Substitutions in a minibinder against a Pseudomonadota AMP-binding protein

The starting design was an 89-residue helical minibinder that lay with its third helix across the target, an AMP-binding protein from Pseudomonadota (possibly just one domain of it).

Target sequence: MLLPLSDVPRWYAERKPHGTIAIRHGQDTLTWDELEHGANRRARAFMAKGVKPGDFVAIGLPNGNAFFETSFAVWKCGATPTSLSWRGA

Starting design: DELKKLAYEDAKAKQKAYEELVKKIPDKEIKEEFEKLSKILSNSSPEEISSSDLAKYYSVAFSILVYAFAENDKLYDEYQKLADKYGIQ

In silico complex, binder last:
Amino acid sequence: MLLPLSDVPRWYAERKPHGTIAIRHGQDTLTWDELEHGANRRARAFMAKGVKPGDFVAIGLPNGNAFFETSFAVWKCGATPTSLSWRGA
Amino acid sequence: DELKKLAYEDAKAKQKAYEELVKKIPDKEIKEEFEKLSKILSNSSPEEISSSDLAKYYSVAFSILVYAFAENDKLYDEYQKLADKYGIQ
Repeated sequence: MLLPLSDVPRWYAERKPHGTIAIRHGQDTLTWDELEHGANRRARAFMAKGVKPGDFVAIGLPNGNAFFETSFAVWKCGATPTSLSWRGA
Repeated sequence: DELKKLAYEDAKAKQKAYEELVKKIPDKEIKEEFEKLSKILSNSSPEEISSSDLAKYYSVAFSILVYAFAENDKLYDEYQKLADKYGIQ
């Protein structure tokens, strides 16, 4: 089943037990609910800065929770995140 | 337009890793959509692929990761190994 990625964190936050981990990187974790709320905050910031549906948005973050949270935020704007290779990893 | 070319090159760099991951997903809808869009990516130059098709490719590729996060701990571990090897984010 393909869900719209803009809906994914909310869909899982509504259907999984509270506190269910969505992503983990090392010892850092985000629950689905944290991911939903953080992505919504970032999406509002992106739209305030002029991100529009259909845009490509380059994300220069390394692998980690911030990259995924930012990626969902871009999807929530109707835009497409593109990941730059992290050369220092 | 430069961002589209950058997105195309990033998609090409990571294509093989996503092809490996998708083989391990039981979800038929994701597999079928990925195969379709991955073939378009393989058969198109950066100038030929539509922004819409490139965005759809990114969406389905990211849906593979969502499946790993939500549904299959072993596949999530494999994703992290491939991310280190191929620079997937």

From helix 3, binder Y58, F62, L65, V66 and F69 faced a largely aromatic surface that included target F68, F72 and W75. Helix 1 rested on target F56 and T82, helix 2 on the target's N-terminus, and helix 4 on target R24. All structures and changes in binding here were computed, and none was measured. Each candidate carried substitutions in the binder and was compared with the working design, the best one up to that point.

A7→M/D27→G was predicted to make the binder bind much worse. A7 had sat against target F56 and T82, and D27 had hydrogen-bonded to the backbone of target M1. Methionine may have been too bulky, or glycine may have loosened the loop, but no reliable pose emerged to settle it.

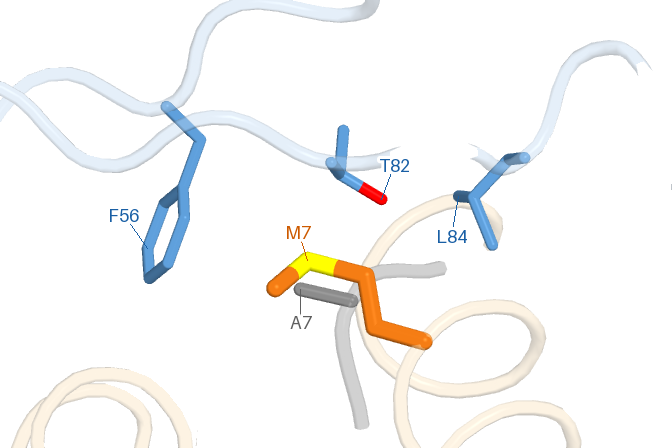
A7→M near target F56, T82 and L84, with the old side chain gray, the new one orange and target residues blue. Here and below, any dashes link polar atoms that lie close in one sampled model; the text counts only contacts that most of the models share.

Next to the working design, the L65→K/A70→S variant was predicted to bind better. L65 had packed on target F68; lysine kept that contact, added F67 and hydrogen-bonded to N63, as suits a long greasy stem with a polar tip. Position 70, in helix 3, traded packing on target Y12 and W32 for a hydrogen bond to the A22 backbone, while binder F69 gained a backbone hydrogen bond with target R24. Both substitutions were carried forward.

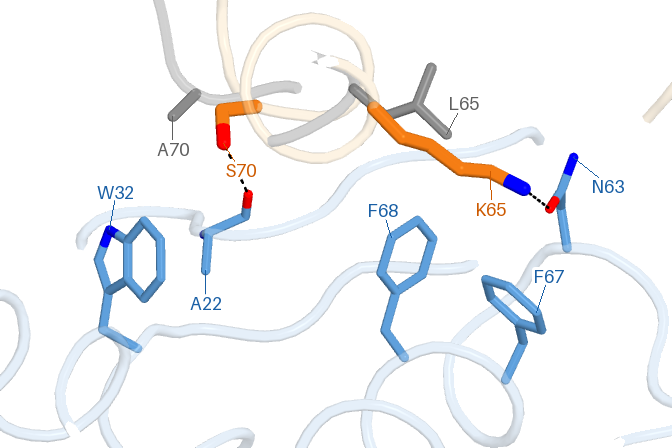
L65→K/A70→S, with the old binder laid onto the new pose, near target A22, W32, N63, F67 and F68.

Applied to this new working design, F69→S/D73→W strongly disfavored predicted binding. F69 had packed against target I23, H25, N63 and F68, and D73 in helix 4 had formed a salt bridge with R24. Serine cannot fill a ring's space and tryptophan has no charge, though the complex was too uncertain for new contacts to be read.

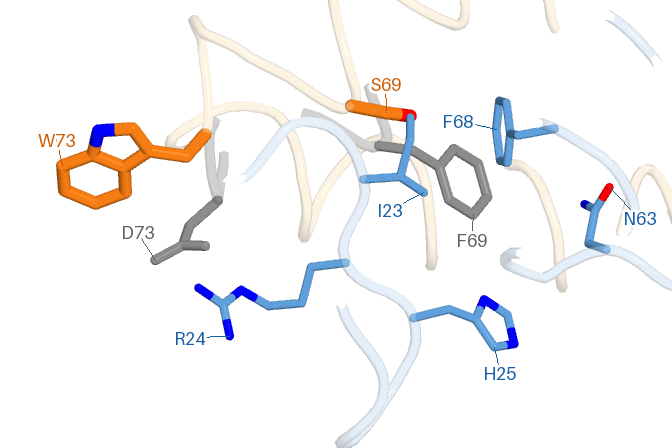
F69→S/D73→W near target I23, R24, H25, N63 and F68.

D10→N/Q80→E made the binder bind worse in the model. In helix 1, D10 had only grazed target T82 and S83, and asparagine hydrogen-bonded to the S83 backbone. In helix 4, position 80 lost a faint touch on target H25. Binder Y58 also lost its bond to target T82, but these contacts did not clearly explain the drop.

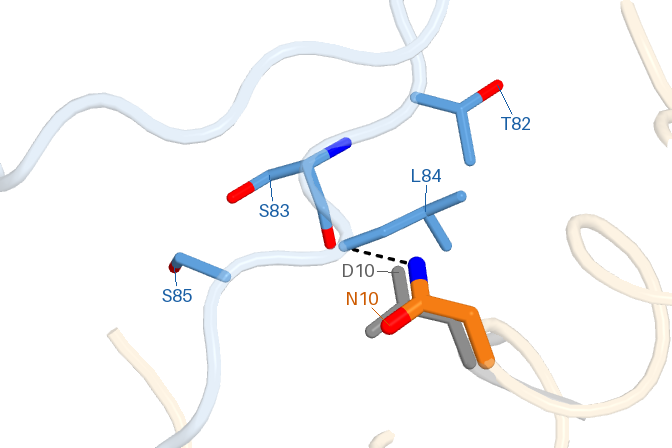
D10→N beside target T82, S83, L84 and S85.

Compared with the working design, the Y58→H/F62→L variant was expected to bind far worse. Histidine kept the tyrosine's packing on target W75, T80 and T82 but not its hydrogen bond to T82. Leucine at 62 still reached target L5, F68, S71 and W75 but lost F72, perhaps because it underfilled that aromatic pocket.

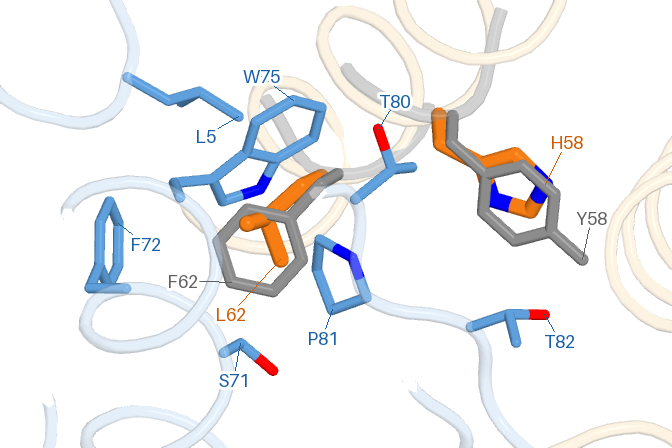
Y58→H/F62→L among target L5, S71, F72, W75, T80, P81 and T82.

F69→L/D73→E heavily disfavored computed binding. Of the phenylalanine's partners, leucine held only target F68, and the backbone bond to R24 disappeared. Glutamate, despite keeping the charge, made no salt bridge to target R24. Staying within a chemical class evidently did not preserve the fit.

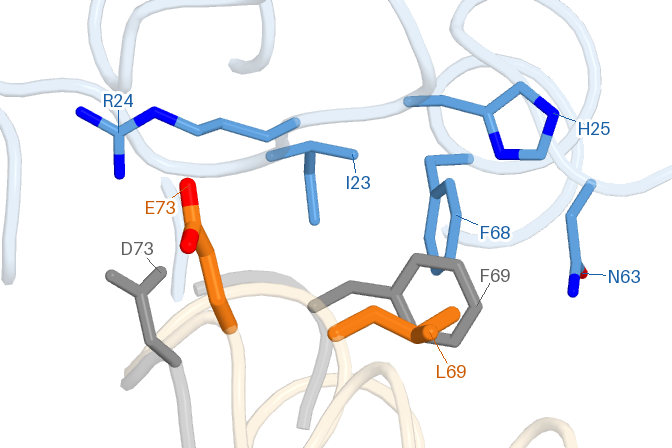
F69→L/D73→E near target I23, R24, H25, N63 and F68.

S70→V/E71→V made the modelled binding much weaker. Valine at 70 packed on target A22 and W32 instead of hydrogen-bonding to the A22 backbone, and loop position 71 lost its slight contact with target T20 and I21. Binder F69 also lost its backbone bond to target R24, so a branched, nonpolar residue may have disturbed the fit along this strand.

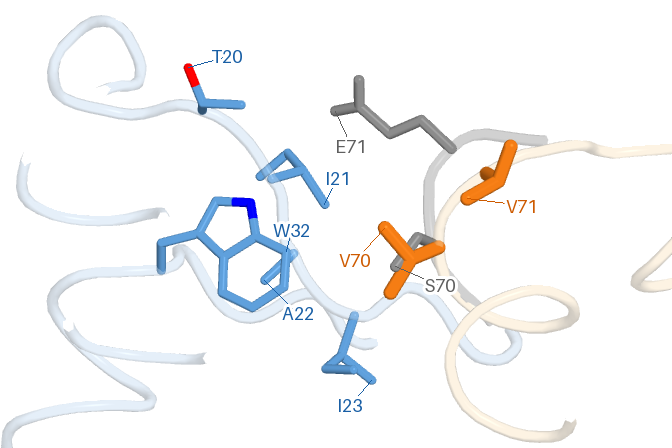
S70→V/E71→V near target T20, I21, A22, I23 and W32.

Against the working design, the F69→N/Y76→E variant was predicted to bind far worse, with no dependable pose. Y76 in helix 4 had packed on and hydrogen-bonded to target H25, which binder F69 also touched. Replacing both rings with smaller polar groups plausibly left that part of the target unsupported.

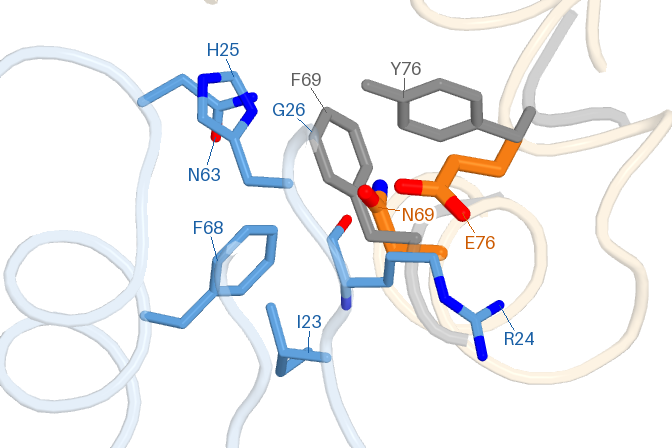
F69→N/Y76→E near target I23, R24, H25, G26, N63 and F68.

Applied to the working design, Y58→L/S70→N favored predicted binding. Leucine kept only target T80, giving up the tyrosine's contacts with W75 and T82. Asparagine, reaching farther than serine, bonded to the backbone of target I21 as well as A22. In helix 1, K4 now packed on target F56, and D10 bonded to T82 and the S83 backbone. Neither substitution could be credited alone, and both entered the working design.

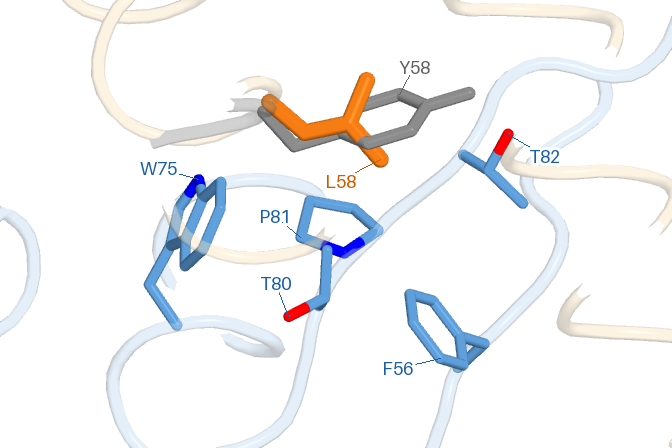
Y58→L near target F56, W75, T80, P81 and T82.

N70→S/Y76→K was computed to make the binder bind worse. Serine merely packed on target A22, without the asparagine's backbone bonds. Lysine bonded to the backbone of target R24 but gave up the tyrosine's hold on H25, apparently a poor exchange. Binder F69 also slipped off target I23.

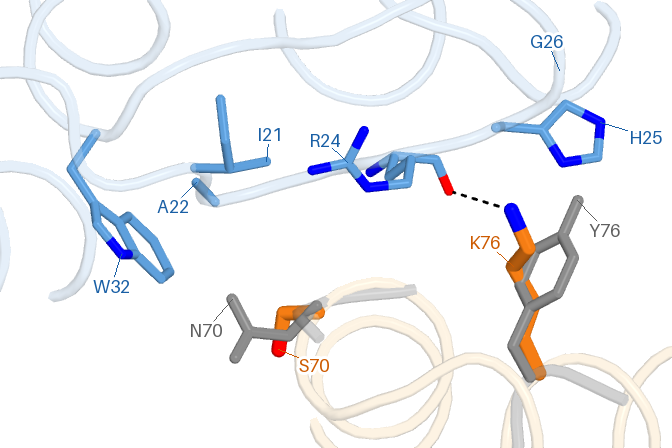
N70→S/Y76→K near target I21, A22, R24, H25, G26 and W32.

Next to the working design, the K4→A/L54→A variant bound worse in the prediction. Both original residues had packed on target F56. Alanine at 4 still did, but alanine at 54, in helix 3, hardly reached it. Binder A55 picked up contact with that ring, probably too little to replace the longer side chains, and A7 lost target T82.

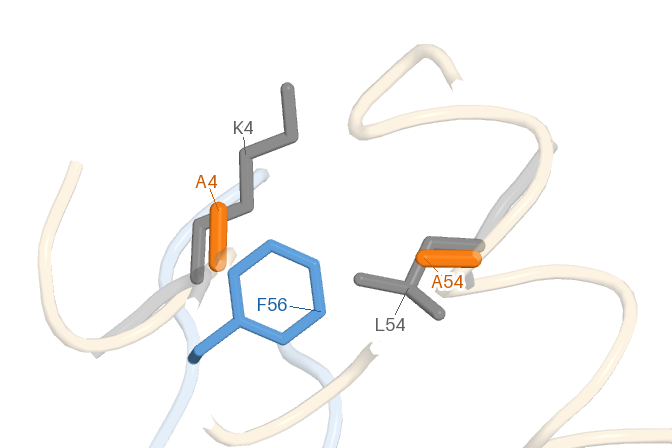
K4→A/L54→A around target F56.

L6→I/E71→K was about neutral for predicted binding and was not kept. Position 6 in helix 1 only brushed the target near T82 with either residue, and position 71 swapped a glancing contact with target I21 for one with R24. Binder D73 regained its salt bridge to R24 without evident benefit. Such marginal positions seemed tolerant, even of a charge reversal.

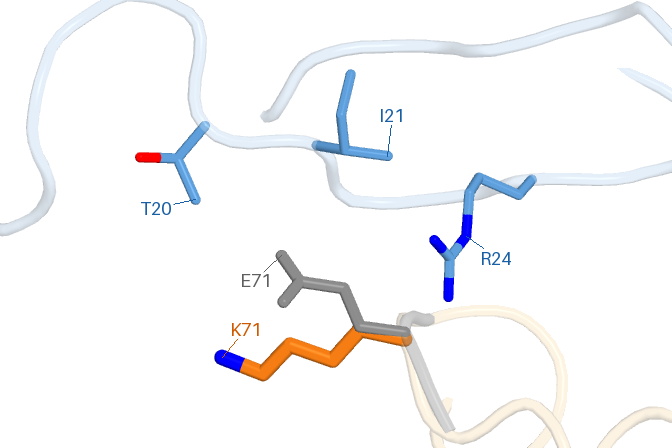
E71→K near target T20, I21 and R24.

E33→Q/F62→L was expected to make the binder bind much worse. In helix 2, glutamine largely lost the glutamate's packing on target L2. F62 had touched target L5, F67, F68, S71, F72 and W75, whereas leucine reached only F67 and W75. This echoed the earlier leucine at 62 and pointed toward the missing ring.

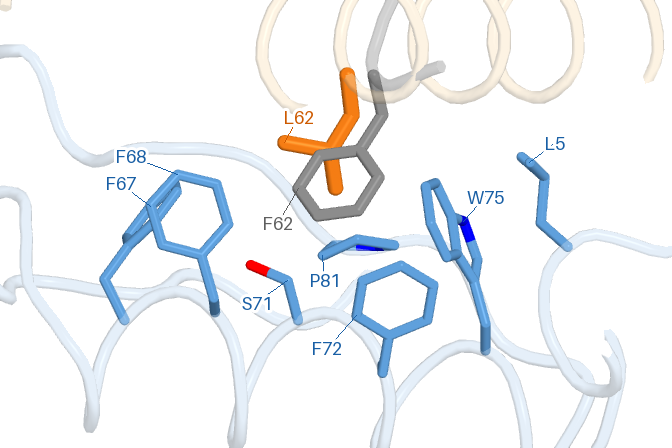
F62→L among target L5, F67, F68, S71, F72, W75 and P81.

Relative to the working design, the E29→K/N70→S variant was predicted to bind about equally well and was set aside. E29 in helix 2 had packed on target M1 and L2 and bonded to their backbone; lysine just skimmed L2. Serine again lost the bonds to target I21 and A22, while binder D73 paired with R24. The lost bonds therefore looked dispensable or replaceable, which cast suspicion on Y76→K in the earlier N70→S pairing.

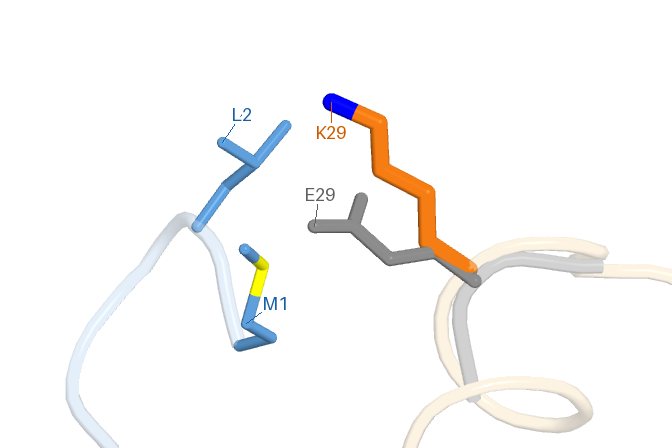
E29→K beside target M1 and L2.

D10→E/F62→I strongly disfavored modelled binding. The longer glutamate still packed on target S83 but lost the hydrogen bonds to it and to T82. Isoleucine touched only target W75 and P81, leaving most of the phenylalanine's pocket. New contacts from binder L58, S59 and V66 apparently did not compensate.

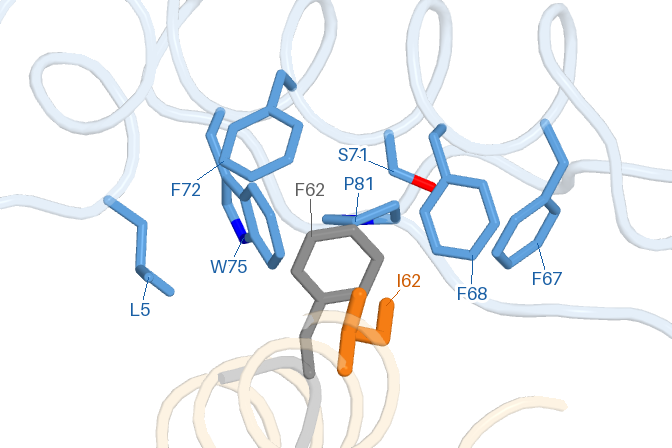
F62→I among target L5, F67, F68, S71, F72, W75 and P81.

F62→R/Y76→H made predicted binding far weaker, and the binder could not be placed with confidence. Arginine would have brought a charge into the mostly nonpolar pocket that F62 had filled, and histidine might not have matched the tyrosine's reach to target H25.

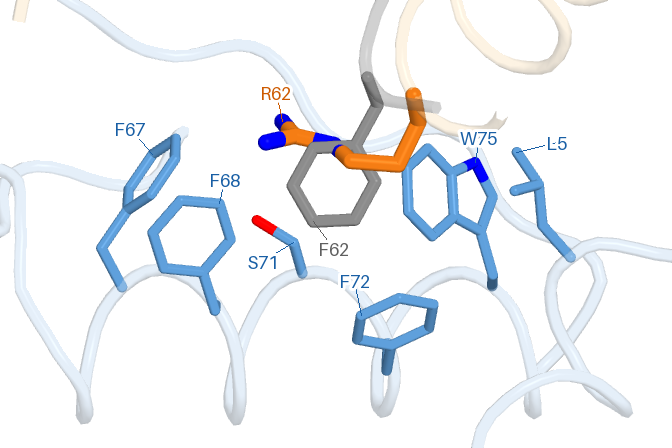
F62→R among target L5, F67, F68, S71, F72 and W75.

Beside the working design, the F62→I/G87→W variant was computed to bind far worse. Isoleucine again met only target W75 and P81, and binder D10 lost its hold on target T82 and S83. Position 87, in the tail, had no lasting target contact before or after, making F62→I the likelier cause, although tryptophan could have affected the binder's own fold.

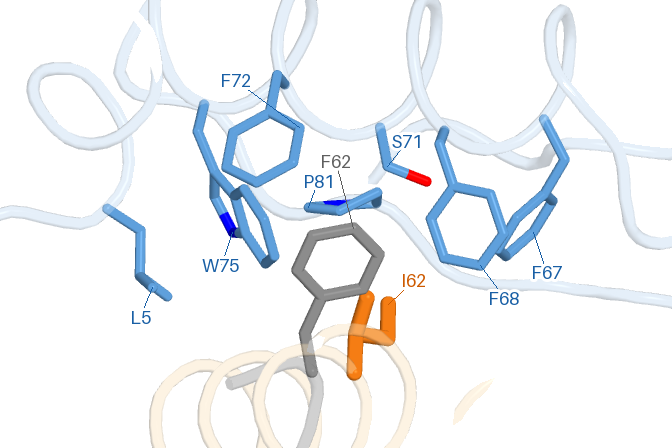
F62→I with target L5, F67, F68, S71, F72, W75 and P81.

Applied to the working design, K65→L/I88→Q sharply disfavored predicted binding. Leucine kept the packing on target F67 and F68 but could not hydrogen-bond to N63. Tail position 88 went from no stable contact to a faint one with target W86, and binder Q89 lost its bond to the backbone of target L61. Together with the earlier L65→K result, this suggested that the lysine's polar tip mattered.

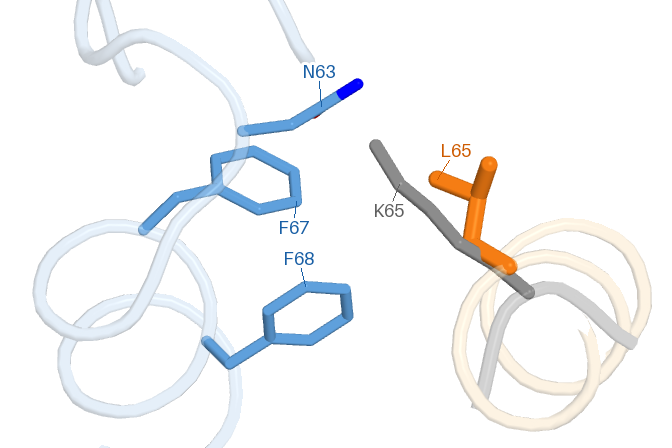
K65→L near target N63, F67 and F68.

D10→Q/S59→I was predicted to make the binder bind worse. Glutamine lay loosely along target T82 to S85, without the aspartate's hydrogen bonds. Isoleucine in helix 3 kept the serine's contact with target W75 and added L5, but the extra packing seemingly did not offset the loss.

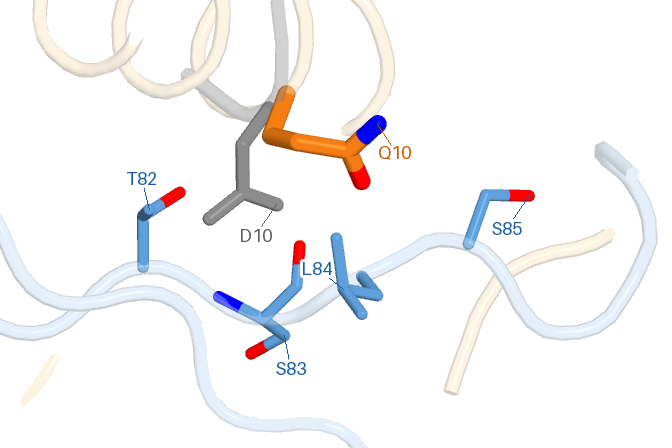
D10→Q beside target T82, S83, L84 and S85.

The best design overall came from the Y58→L/S70→N candidate and differed from the start by Y58→L/L65→K/A70→N. It had a confidently modelled interface and was predicted to bind far better than the starting design.

Final design: DELKKLAYEDAKAKQKAYEELVKKIPDKEIKEEFEKLSKILSNSSPEEISSSDLAKYLSVAFSIKVYAFNENDKLYDEYQKLADKYGIQ

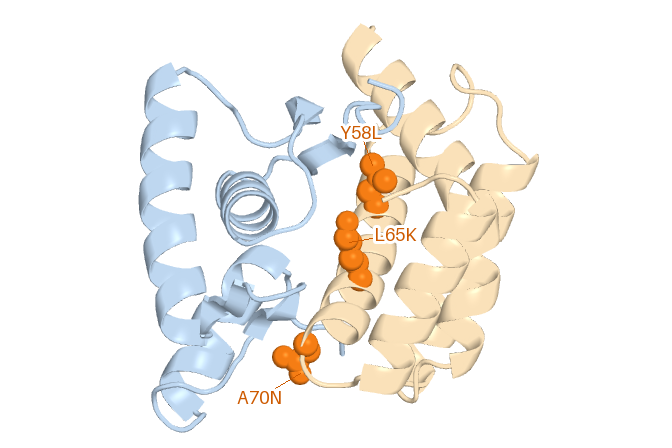
The whole final complex, with the target pale blue, the binder pale orange and the side chains that differ from the start as orange spheres.

For this target, the predictions favored an interface carried by binder helix 3, with phenylalanine at both 62 and 69. F62 filled the pocket lined by target L5, F67, F68, S71, F72 and W75, while F69 lay against target I23, H25, N63 and F68 and paired its backbone with R24. Every candidate replacing either ring was predicted to bind far worse, though each also carried another substitution. Between the rings, the models favored lysine at 65, packing on target F67 and F68 and bonding to N63.

Around that core, they favored a small polar residue at 70, asparagine or serine, facing the backbone of target I21 and A22, and tyrosine at 76 against target H25. Aspartate at 10 suited target T82 and S83, leucine sufficed at 58, and K4 and L54 covered target F56. Positions 6, 29 and 71 appeared more forgiving. The predictions argued against aliphatic or polar replacements for the two phenylalanines, leucine at 65, valine at 70, amides or longer side chains at 10, and trimming the residues around target F56.